# Antibody contacts on a DUF2288 domain

An arginine side chain, with its long hydrocarbon stem and charged tip, marked the end of one helix at this site, offering a binder both a surface to lie against and a partner for an acid. It belonged to the target, a DUF2288 domain-containing protein from Myxococcota, and the binder was an antibody Fv. All structures and effects described here came from computation and had no experimental confirmation.

Target sequence: MRETLLASMGPIEFSDIRAHLARGAVILVDPSLDLLEVGEAVARDDKARVGTWIEKGLIGKPTLEQIEAWSKIEGPAWTSLVVQPFVLIREGVTSNEPS

Starting design: VH: QVQLQESGAELVRPGASVKLSCKASGYTFTDLIINWVKQRPGQGLEWIGNIFLFFGSINYNQKFKDKATLTVDKSSNTAYIQLSSPTSEDSAVYYCTRYYDDIAYWGQGTTLTVSA VL: DIQLTQSPALMSASPGEKVTMTCSASSSVYGIYWYQQKPRSSPKPWIYLTSKLASGVPARFSGSGSGTSYSLTISSMEAEDAATYYCQQGLNGLWTFGGGTKLELK

Modelled complex:
């Protein structure tokens, strides 16, 4: 599981996020959280941890104001992680591997 | 293939609570977002609401907030919509939908008739 | 809430004519879905993510648009295309439908 999630992790630009926004699949993850750790908790249906993060506002849906701001940014400015059917998005590009 | 199996047509008296079901099946069984849509005869489509099982949240169109109650039974992979105090305005076809990849697929619809 | 306005509500076309119908959003959306519905049938996925054709949809159909303005085009009308077409947006999982465009064969 962790290996599969890590393989899906990478930089993403708004044009790719847009498709996921259109189907309501985007989960915005606060920069203070480890994206892979969140992805593992979601994939395991860890309701206690995920529920705590939602309650604290550390994960949730992006606001319309945030989406509008994102739409003006060119290039890969976010990191994505796929946990079907959701796409977890964190601001900032994390380079864990060369290329 | 993705399949949605909805409950059969219902004929109810005004005020009698009614509960419609939508069972999801297929190899993409883990899609946990179920949307409900109403269509009255000869009229357009109205979104009722959905359940985002991941967030444990239920979203309603404000128009239906006091009319519809959405629930899910995870063990049977079945979503439900309950309509309180039905009137003739609730006579319609009710659809459930789910995503498969990026496409929302629709069930065949359940016809509800509320007779006076 | 995001409102979708479809235009025209009703139109007709002869075989071979180009057909264009529109869907306008009250604020920016980032993808539009289109459904085809014939009498006594459930809506069928037709175009998704603005411009992608669902499986089995004839190549004469196309979708385009961005921001608040979207369209569905049939390059050459065929009798089987007579139906009602609905647009839909699902931003943040909150759905809105347009009022529909009924396309009749002339």
């Amino acid at each position: 599981m962790r290996e599969t999630l890590l393989a899906s992790m990478g930089p993403i630009e708004f044009s790719d996020i847009r498709a996921h926004l259109a189907r309501g699949a985007v989960i915005l993850v606060d920069p203070s959280l480890d994206l892979l750790e969140v992805g593992e908790a979601v994939a395991r249906d860890d309701k206690a941890r995920v529920g705590t993060w939602i309650e604290k506002g550390l994960i949730g849906k992006p606001t319309l104001e945030q989406i509008e701001a994102w739409s003006k940014i060119e290039g890969p400015a976010w990191t994505s992680l796929v946990v079907q059917p959701f796409v977890l998005i964190r601001e900032g590009v994390t380079s864990n591997e060369p290329s | 293939q993705v399949q949605l199996q909805e409950s059969g047509a219902e004929l109810v008296r005004p005020g009698a609570s009614v509960k419609l079901s939508c069972k999801a099946s297929g190899y993409t069984f883990t899609d946990l977002i179920i949307n409900w849509v109403k269509q009255r005869p000869g009229q357009g489509l109205e979104w009722i609401g959905n359940i985002f099982l991941f967030f444990g949240s239920i979203n309603y169109n404000q128009k239906f907030k006091d009319k519809a109650t959405l629930t899910v039974d995870k063990s049977s992979n079945t979503a439900y919509i309950q309509l309180s105090s039905p009137t003739s305005e609730d006579s319609a076809v009710y659809y459930c939908t789910r995503y498969y990849d990026d496409i929302a697929y629709w069930g065949q619809g359940t016809t509800l008739t509320v007779s006076a | 809430d995001i409102q979708l306005t479809q235009s025209p509500a009703l139109m007709s076309a002869s075989p071979g004519e180009k057909v264009t119908m529109t869907c306008s959003a009250s604020s920016s959306v980032y993808g539009i879905y289109w459904y085809q519905q014939k009498p006594r049938s459930s809506p069928k996925p037709w175009i998704y993510l603005t411009s992608k054709l669902a499986s089995g949809v004839p190549a004469r159909f196309s979708g385009s648009g961005s921001g608040t303005s979207y369209s569905l085009t049939i390059s050459s009308m065929e009798a089987e295309d007579a139906a009602t077409y609905y647009c839909q947006q699902g931003l943040n999982g909150l759905w809105t439908f347009g009022g529909g465009t009924k396309l009749e064969l002339k």

H: and L: mark the antibody's heavy and light chains, each numbered sequentially, and residues without a prefix are the target's. At the start, H:Tyr99 and H:Asp102 engaged that arginine, Arg23. H:Phe54 and H:Phe55 in CDR-H2 covered a hydrophobic patch around Ile27, while the light chain met the helices carrying Arg18 and Ile67.

## Candidate 1

L:Tyr30→His was predicted to bind more weakly than the starting design. The CDR-L1 tyrosine had rested against Phe14, Arg18 and Ile67 and hydrogen-bonded to Glu68. Histidine kept only Phe14 and Arg18, suggesting that its smaller ring could not span both helices.

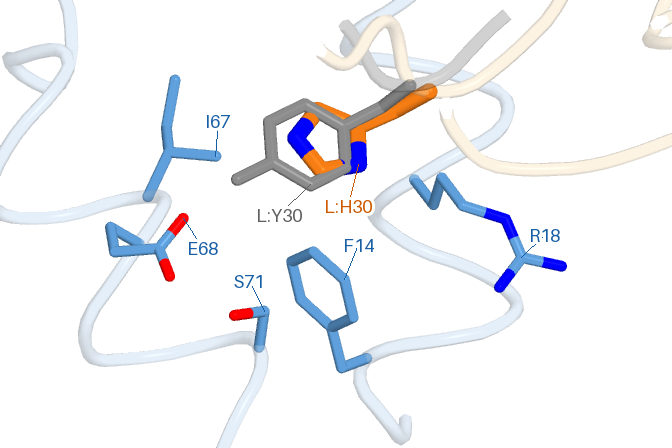
L:Tyr30→His near Phe14, Arg18, Ile67 and Glu68, with the old side chain gray, the new one orange and target residues blue. The close-ups each come from a single predicted structure, whose polar contacts are dashed; the text goes by what most predictions agree on, which may be fewer bonds.

## Candidate 2

Per the model, H:Ile33→Arg/H:Asn59→Leu/L:Gly31→Ala probably lowered affinity sharply. The original residues had only grazed Phe86, Lys61 and Ala22, respectively. No reliable binding arrangement emerged, so contacts could not explain the loss.

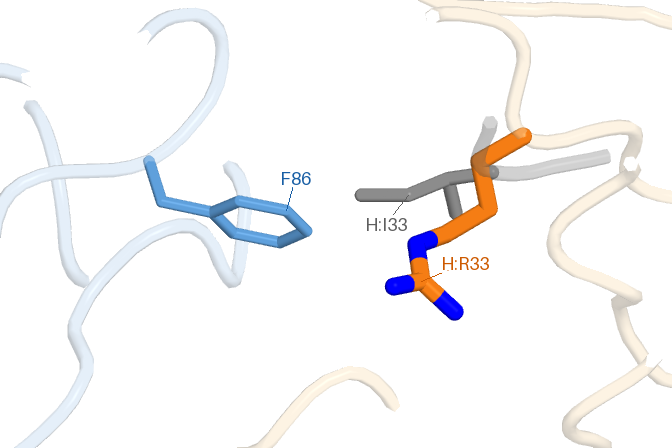
H:Ile33→Arg beside Phe86, with the variant laid onto the earlier design's pose.

## Candidate 3

Here L:Gly90→Phe/L:Leu91→Ile/L:Gly93→Asp lowered predicted binding. In CDR-L3, L:Leu91 had touched Leu21 and Leu64, while L:Gly90 skimmed Leu21 through Gly24 and L:Gly93 brushed Gly24. Side chains replacing the glycines may have crowded the loop, but the variant's placement was too uncertain to tell.

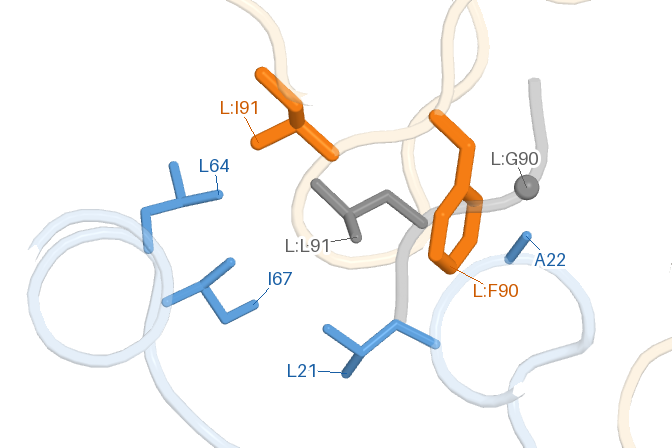
L:Gly90→Phe/L:Leu91→Ile near Leu21, Ala22, Leu64 and Ile67.

## Candidate 4

The computed outcome of H:Phe52→Trp/H:Phe55→Met/H:Asp102→Trp was a loss of binding. H:Phe52 had leaned on Lys61, and H:Phe55 on Ile27, Ile54, Gly60 and Lys61. Tryptophan could not reproduce the salt bridge from H:Asp102 to Arg23, but without a dependable model of the complex, no single cause stood out.

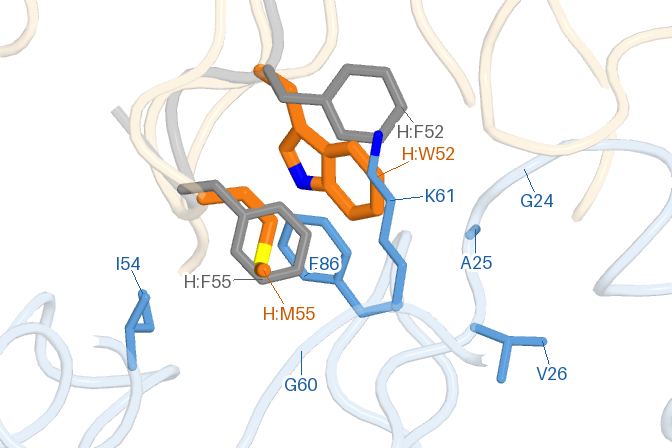
H:Phe52→Trp/H:Phe55→Met near Ile54, Gly60, Lys61 and Phe86.

## Candidate 5

Swapped into the best design so far, L:Leu91→Ile left predicted binding about the same. Isoleucine kept Leu64 and traded Leu21 for Ile67, apparently a fair exchange of hydrophobic partners, while H:Asp102 settled against Arg23. This substitution alone therefore did not account for candidate 3. The starting design was retained.

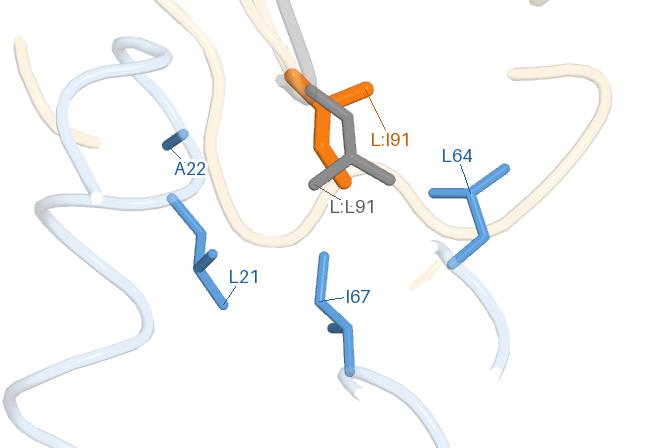
L:Leu91→Ile among Leu21, Ala22, Leu64 and Ile67.

## Candidate 6

H:Thr30→Asn/H:Leu32→Pro/H:Tyr100→Asp came out stronger in the prediction than the best design so far. None of these CDR-H1 and CDR-H3 positions touched the target consistently, before or after, so direct contacts did not explain the gain. Proline restricts the backbone and may have shaped its loop, although that was not tested separately. All three substitutions were carried forward.

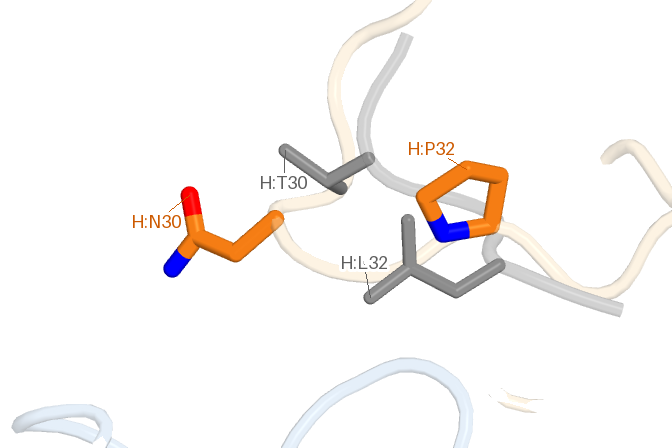
H:Thr30→Asn/H:Leu32→Pro, with no target residue close enough to be drawn.

## Candidate 7

The model indicated that L:Tyr30→Asp/L:Gly31→Phe/L:Asn92→Ile probably lowered affinity. L:Asp30 formed a salt bridge with Arg18 but gave up Phe14, Ile67 and Glu68, while L:Phe31 reached Arg18 and Ala19. L:Ile92 exchanged contact with Lys61 and a hydrogen bond to the Pro62 backbone for Leu64 and Ile67.

The antibody also shifted, bringing H:Pro32 onto Gly24, Ala25 and Pro85 but parting H:Phe52 from Phe86 and L:Leu91 from Leu64. The new contacts apparently did not repay the losses.

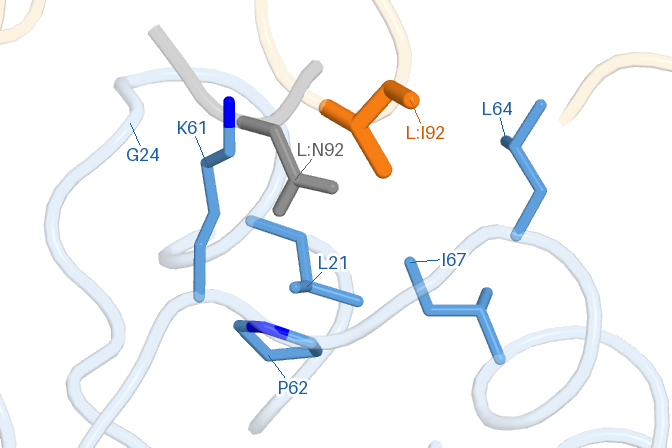
L:Asn92→Ile near Lys61, Pro62, Leu64 and Ile67.

## Candidate 8

Here H:Phe54→Arg/L:Ser28→Asn/L:Gly93→Tyr greatly reduced modelled binding. H:Phe54 had sat against Val42 and Val50, L:Gly93 had brushed Gly24, and L:Ser28 had no regular partner. A charge among valines was a plausible liability, though the model could not place this variant convincingly.

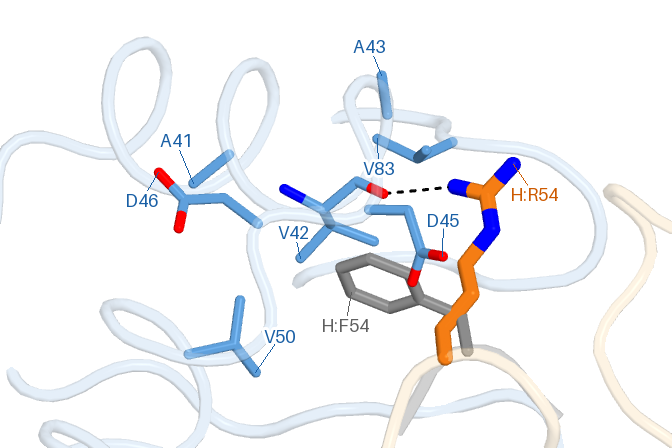
H:Phe54→Arg near Val42, Asp45, Asp46 and Val50.

## Candidate 9

The predicted outcome of H:Phe52→His/H:Asp100→Tyr/L:Gly31→Thr was a large loss of binding. H:Phe52 had been touching both Lys61 and Phe86, whereas the other two positions offered little or no contact. Histidine may have replaced that nonpolar surface poorly, but the complex was too uncertain to show it.

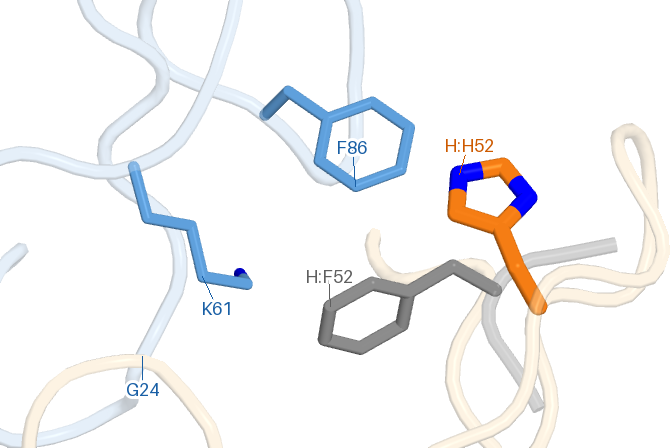
H:Phe52→His near Gly24, Lys61 and Phe86, laid onto the earlier design's pose.

## Candidate 10

Introduced into the best design so far, H:Phe54→Pro/L:Tyr33→Ala/L:Leu91→Phe severely impaired predicted binding. It removed the ring on Val42 and Val50, removed another on Ala22 and Arg23, and enlarged the residue against Leu21 and Leu64. Any of these could have spoiled the fit, and no trustworthy arrangement remained to distinguish them.

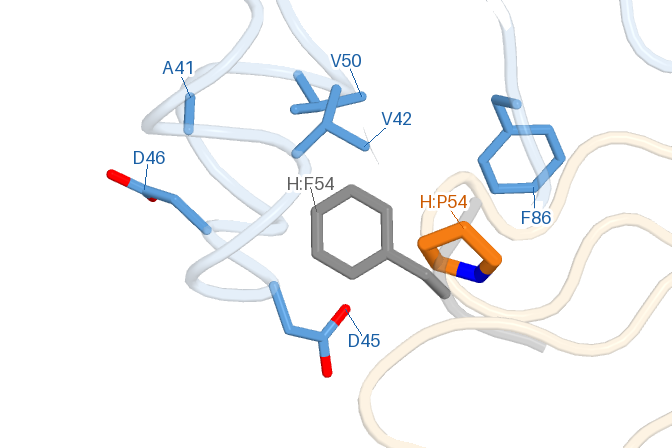
H:Phe54→Pro near Val42, Val50 and Phe86.

## Candidate 11

H:Phe52→Asn was predicted to be far weaker than the best design so far. The model found no convincing placement for it. In this background, a small polar amide apparently could not stand in for the ring lying against Lys61 and Phe86.

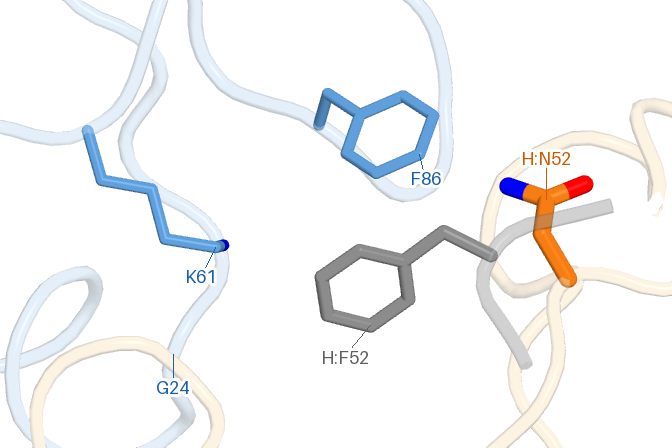
H:Phe52→Asn near Gly24, Lys61 and Phe86, laid onto the earlier design's pose.

## Candidate 12

Per the model, L:Tyr33→His probably caused a steep fall in affinity. The CDR-L1 tyrosine had covered Ala22 and Arg23, and the variant's contacts could not be assigned reliably. Since this substitution stood alone, the position seemed to need more than a small, polar aromatic ring.

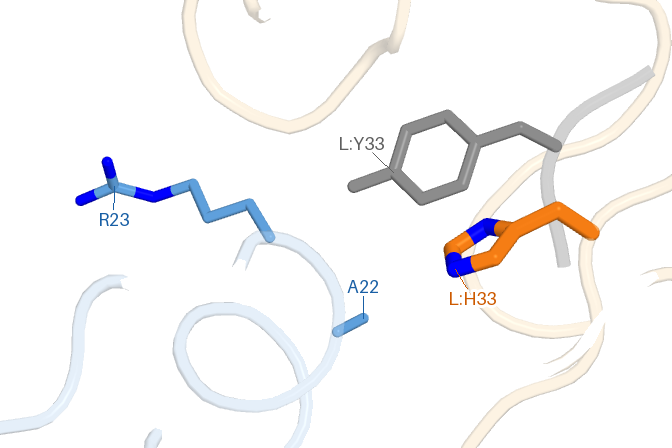
L:Tyr33→His beside Ala22 and Arg23.

## Candidate 13

Here H:Phe52→Trp/H:Phe54→Tyr/H:Tyr99→Ser markedly lowered computed binding. It enlarged the ring at Lys61 and Phe86, added a hydroxyl near Val42 and Val50, and removed the CDR-H3 ring from Arg23. The binding geometry became uncertain, leaving the individual effects unresolved.

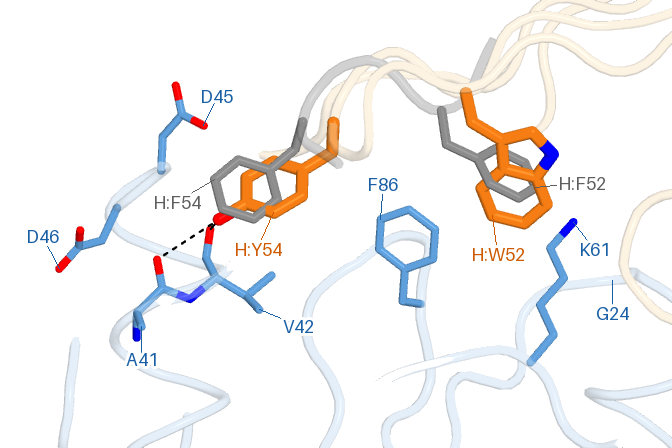
H:Phe52→Trp/H:Phe54→Tyr near Val42, Lys61 and Phe86.

## Candidate 14

The modelled outcome of H:Phe54→Ile/L:Tyr30→Ile/L:Asn92→Pro was a loss of binding. H:Ile54 left Val42 and Val50 for Phe86, which H:Phe52 no longer touched. L:Ile30 kept the tyrosine's nonpolar contacts but could not hydrogen-bond to Glu68. L:Pro92 met Leu64 and Ile67, giving up Lys61 and the bond to Pro62. Hydrophobicity alone seemed insufficient to replace the original reach and hydrogen bonds.

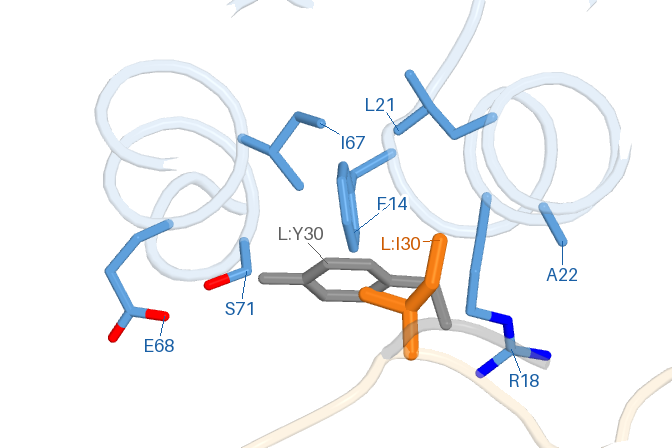
L:Tyr30→Ile near Phe14, Arg18, Ile67 and Glu68.

## Candidate 15

Swapped into the best design so far, L:Gly31→Val greatly boosted predicted binding. Glycine had only brushed Ala22, whereas valine pressed against both Ala22 and Arg18, probably filling a gap beside the helix. L:Tyr30 gained contact with Ser71 and a backbone hydrogen bond to Arg18, and H:Phe52 reached Gly24, although H:Asp102 lost its salt bridge with Arg23.

Alanine, phenylalanine and threonine at this position had appeared only alongside other substitutions, so their own effects remained unknown. The valine was carried forward.

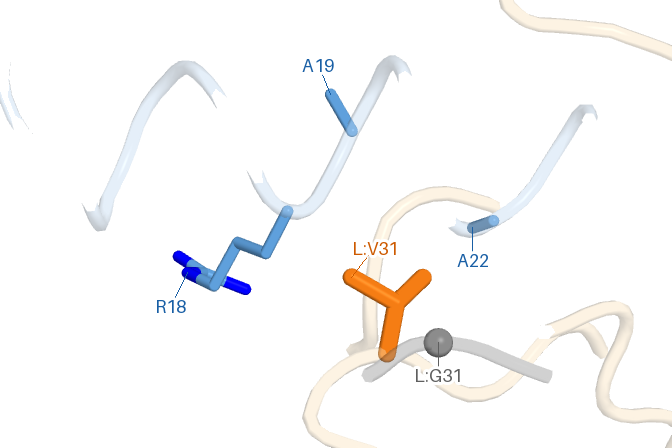
L:Gly31→Val beside Arg18, Ala19 and Ala22.

## Candidate 16

L:Gly93→Asp was computed to be much weaker than the best design so far. Like glycine, aspartate only grazed Leu21 and Gly24, and it approached Lys61 without forming a salt bridge. Neighboring L:Asn92 lost backbone hydrogen bonds with Leu21 and Lys61, and L:Tyr30 lost its bond to Glu68.

H:Asp102 regained its bridge to Arg23 and L:Asn92 reached Leu64. Even so, the acid seemed to have disturbed the loop without gaining a partner of its own.

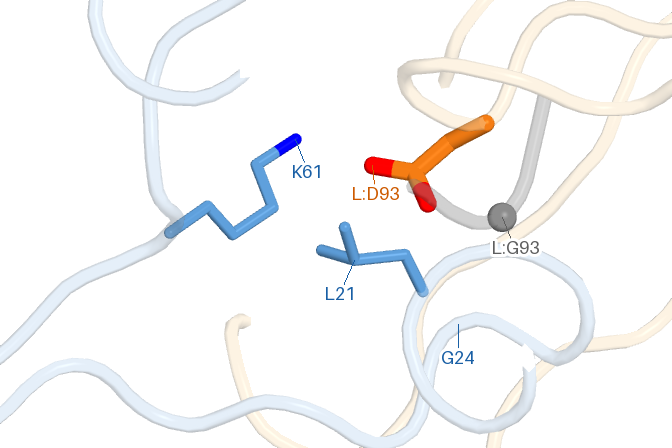
L:Gly93→Asp near Leu21, Gly24 and Lys61.

## Candidate 17

According to the model, H:Ile33→Leu/H:Phe52→Asn/L:Gly93→Asp probably boosted affinity. Position H:33 moved from Pro85 and Phe86 to Arg23 and Gly24, and H:Pro32 took up Phe86. H:Asn52 gave up the ring's contacts and only skimmed Gly24 and Lys61. L:Asp93 now formed a salt bridge with Lys61, while H:Asp31 and H:Asp102 both paired with Arg23. L:Asn92 lost its hold on Leu21 and Lys61.

Two of these substitutions had each lowered predicted binding sharply when made alone. Perhaps removing the ring freed Lys61 for the aspartate while CDR-H1 took over Phe86, but no variant isolated the leucine's role. All three were kept.

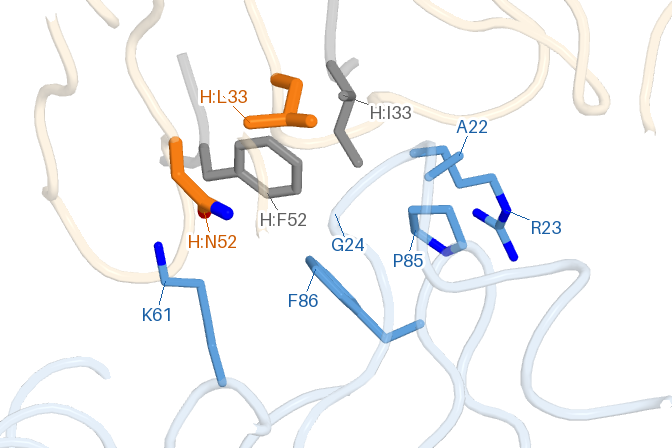
H:Ile33→Leu/H:Phe52→Asn near Arg23, Gly24, Lys61, Pro85 and Phe86.

## What the target wanted

Candidate 17 was the overall best, with a confidently modelled interface and predicted binding far above the start. It carried H:Thr30→Asn/H:Leu32→Pro/H:Ile33→Leu/H:Phe52→Asn/H:Tyr100→Asp and L:Gly31→Val/L:Gly93→Asp.

Final design: VH: QVQLQESGAELVRPGASVKLSCKASGYTFNDPLINWVKQRPGQGLEWIGNINLFFGSINYNQKFKDKATLTVDKSSNTAYIQLSSPTSEDSAVYYCTRYDDDIAYWGQGTTLTVSA VL: DIQLTQSPALMSASPGEKVTMTCSASSSVYVIYWYQQKPRSSPKPWIYLTSKLASGVPARFSGSGSGTSYSLTISSMEAEDAATYYCQQGLNDLWTFGGGTKLELK

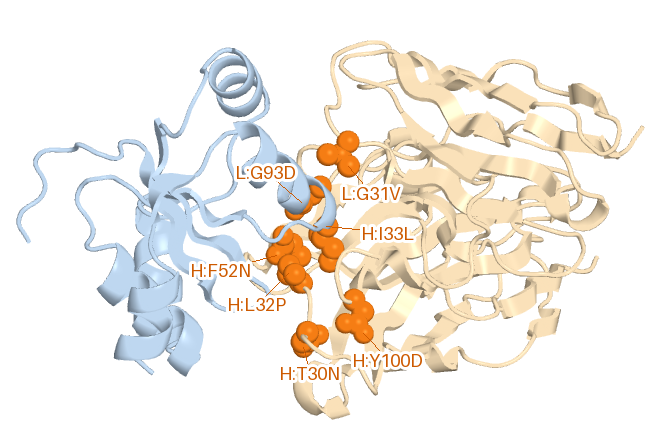
The whole final complex, with the target pale blue, the binder pale orange and side chains that differ from the start as orange spheres.

The predictions favored large rings at L:Tyr30, spanning Phe14, Arg18 and Ile67, and at L:Tyr33, over Ala22. A compact hydrophobic valine at L:31 beside Arg18 gave the clearest single gain, and either leucine or isoleucine suited L:91 against Leu64. H:Phe54 and H:Phe55 remained on the patch of Ile27, Val42, Val50 and Ile54, although replacements were tried only in combinations.

The favored design also paired acids with the site's positive charges. H:Asp31 and H:Asp102 met Arg23, with H:Tyr99 and H:Leu33 lying alongside it, and L:Asp93 met Lys61.

The predictions argued against shrinking either CDR-L1 tyrosine to histidine, and against introducing H:Asn52 or L:Asp93 alone. Those two were favored only together and with H:Leu33, in an arrangement where Phe86 stayed covered and the new acid reached Lys61.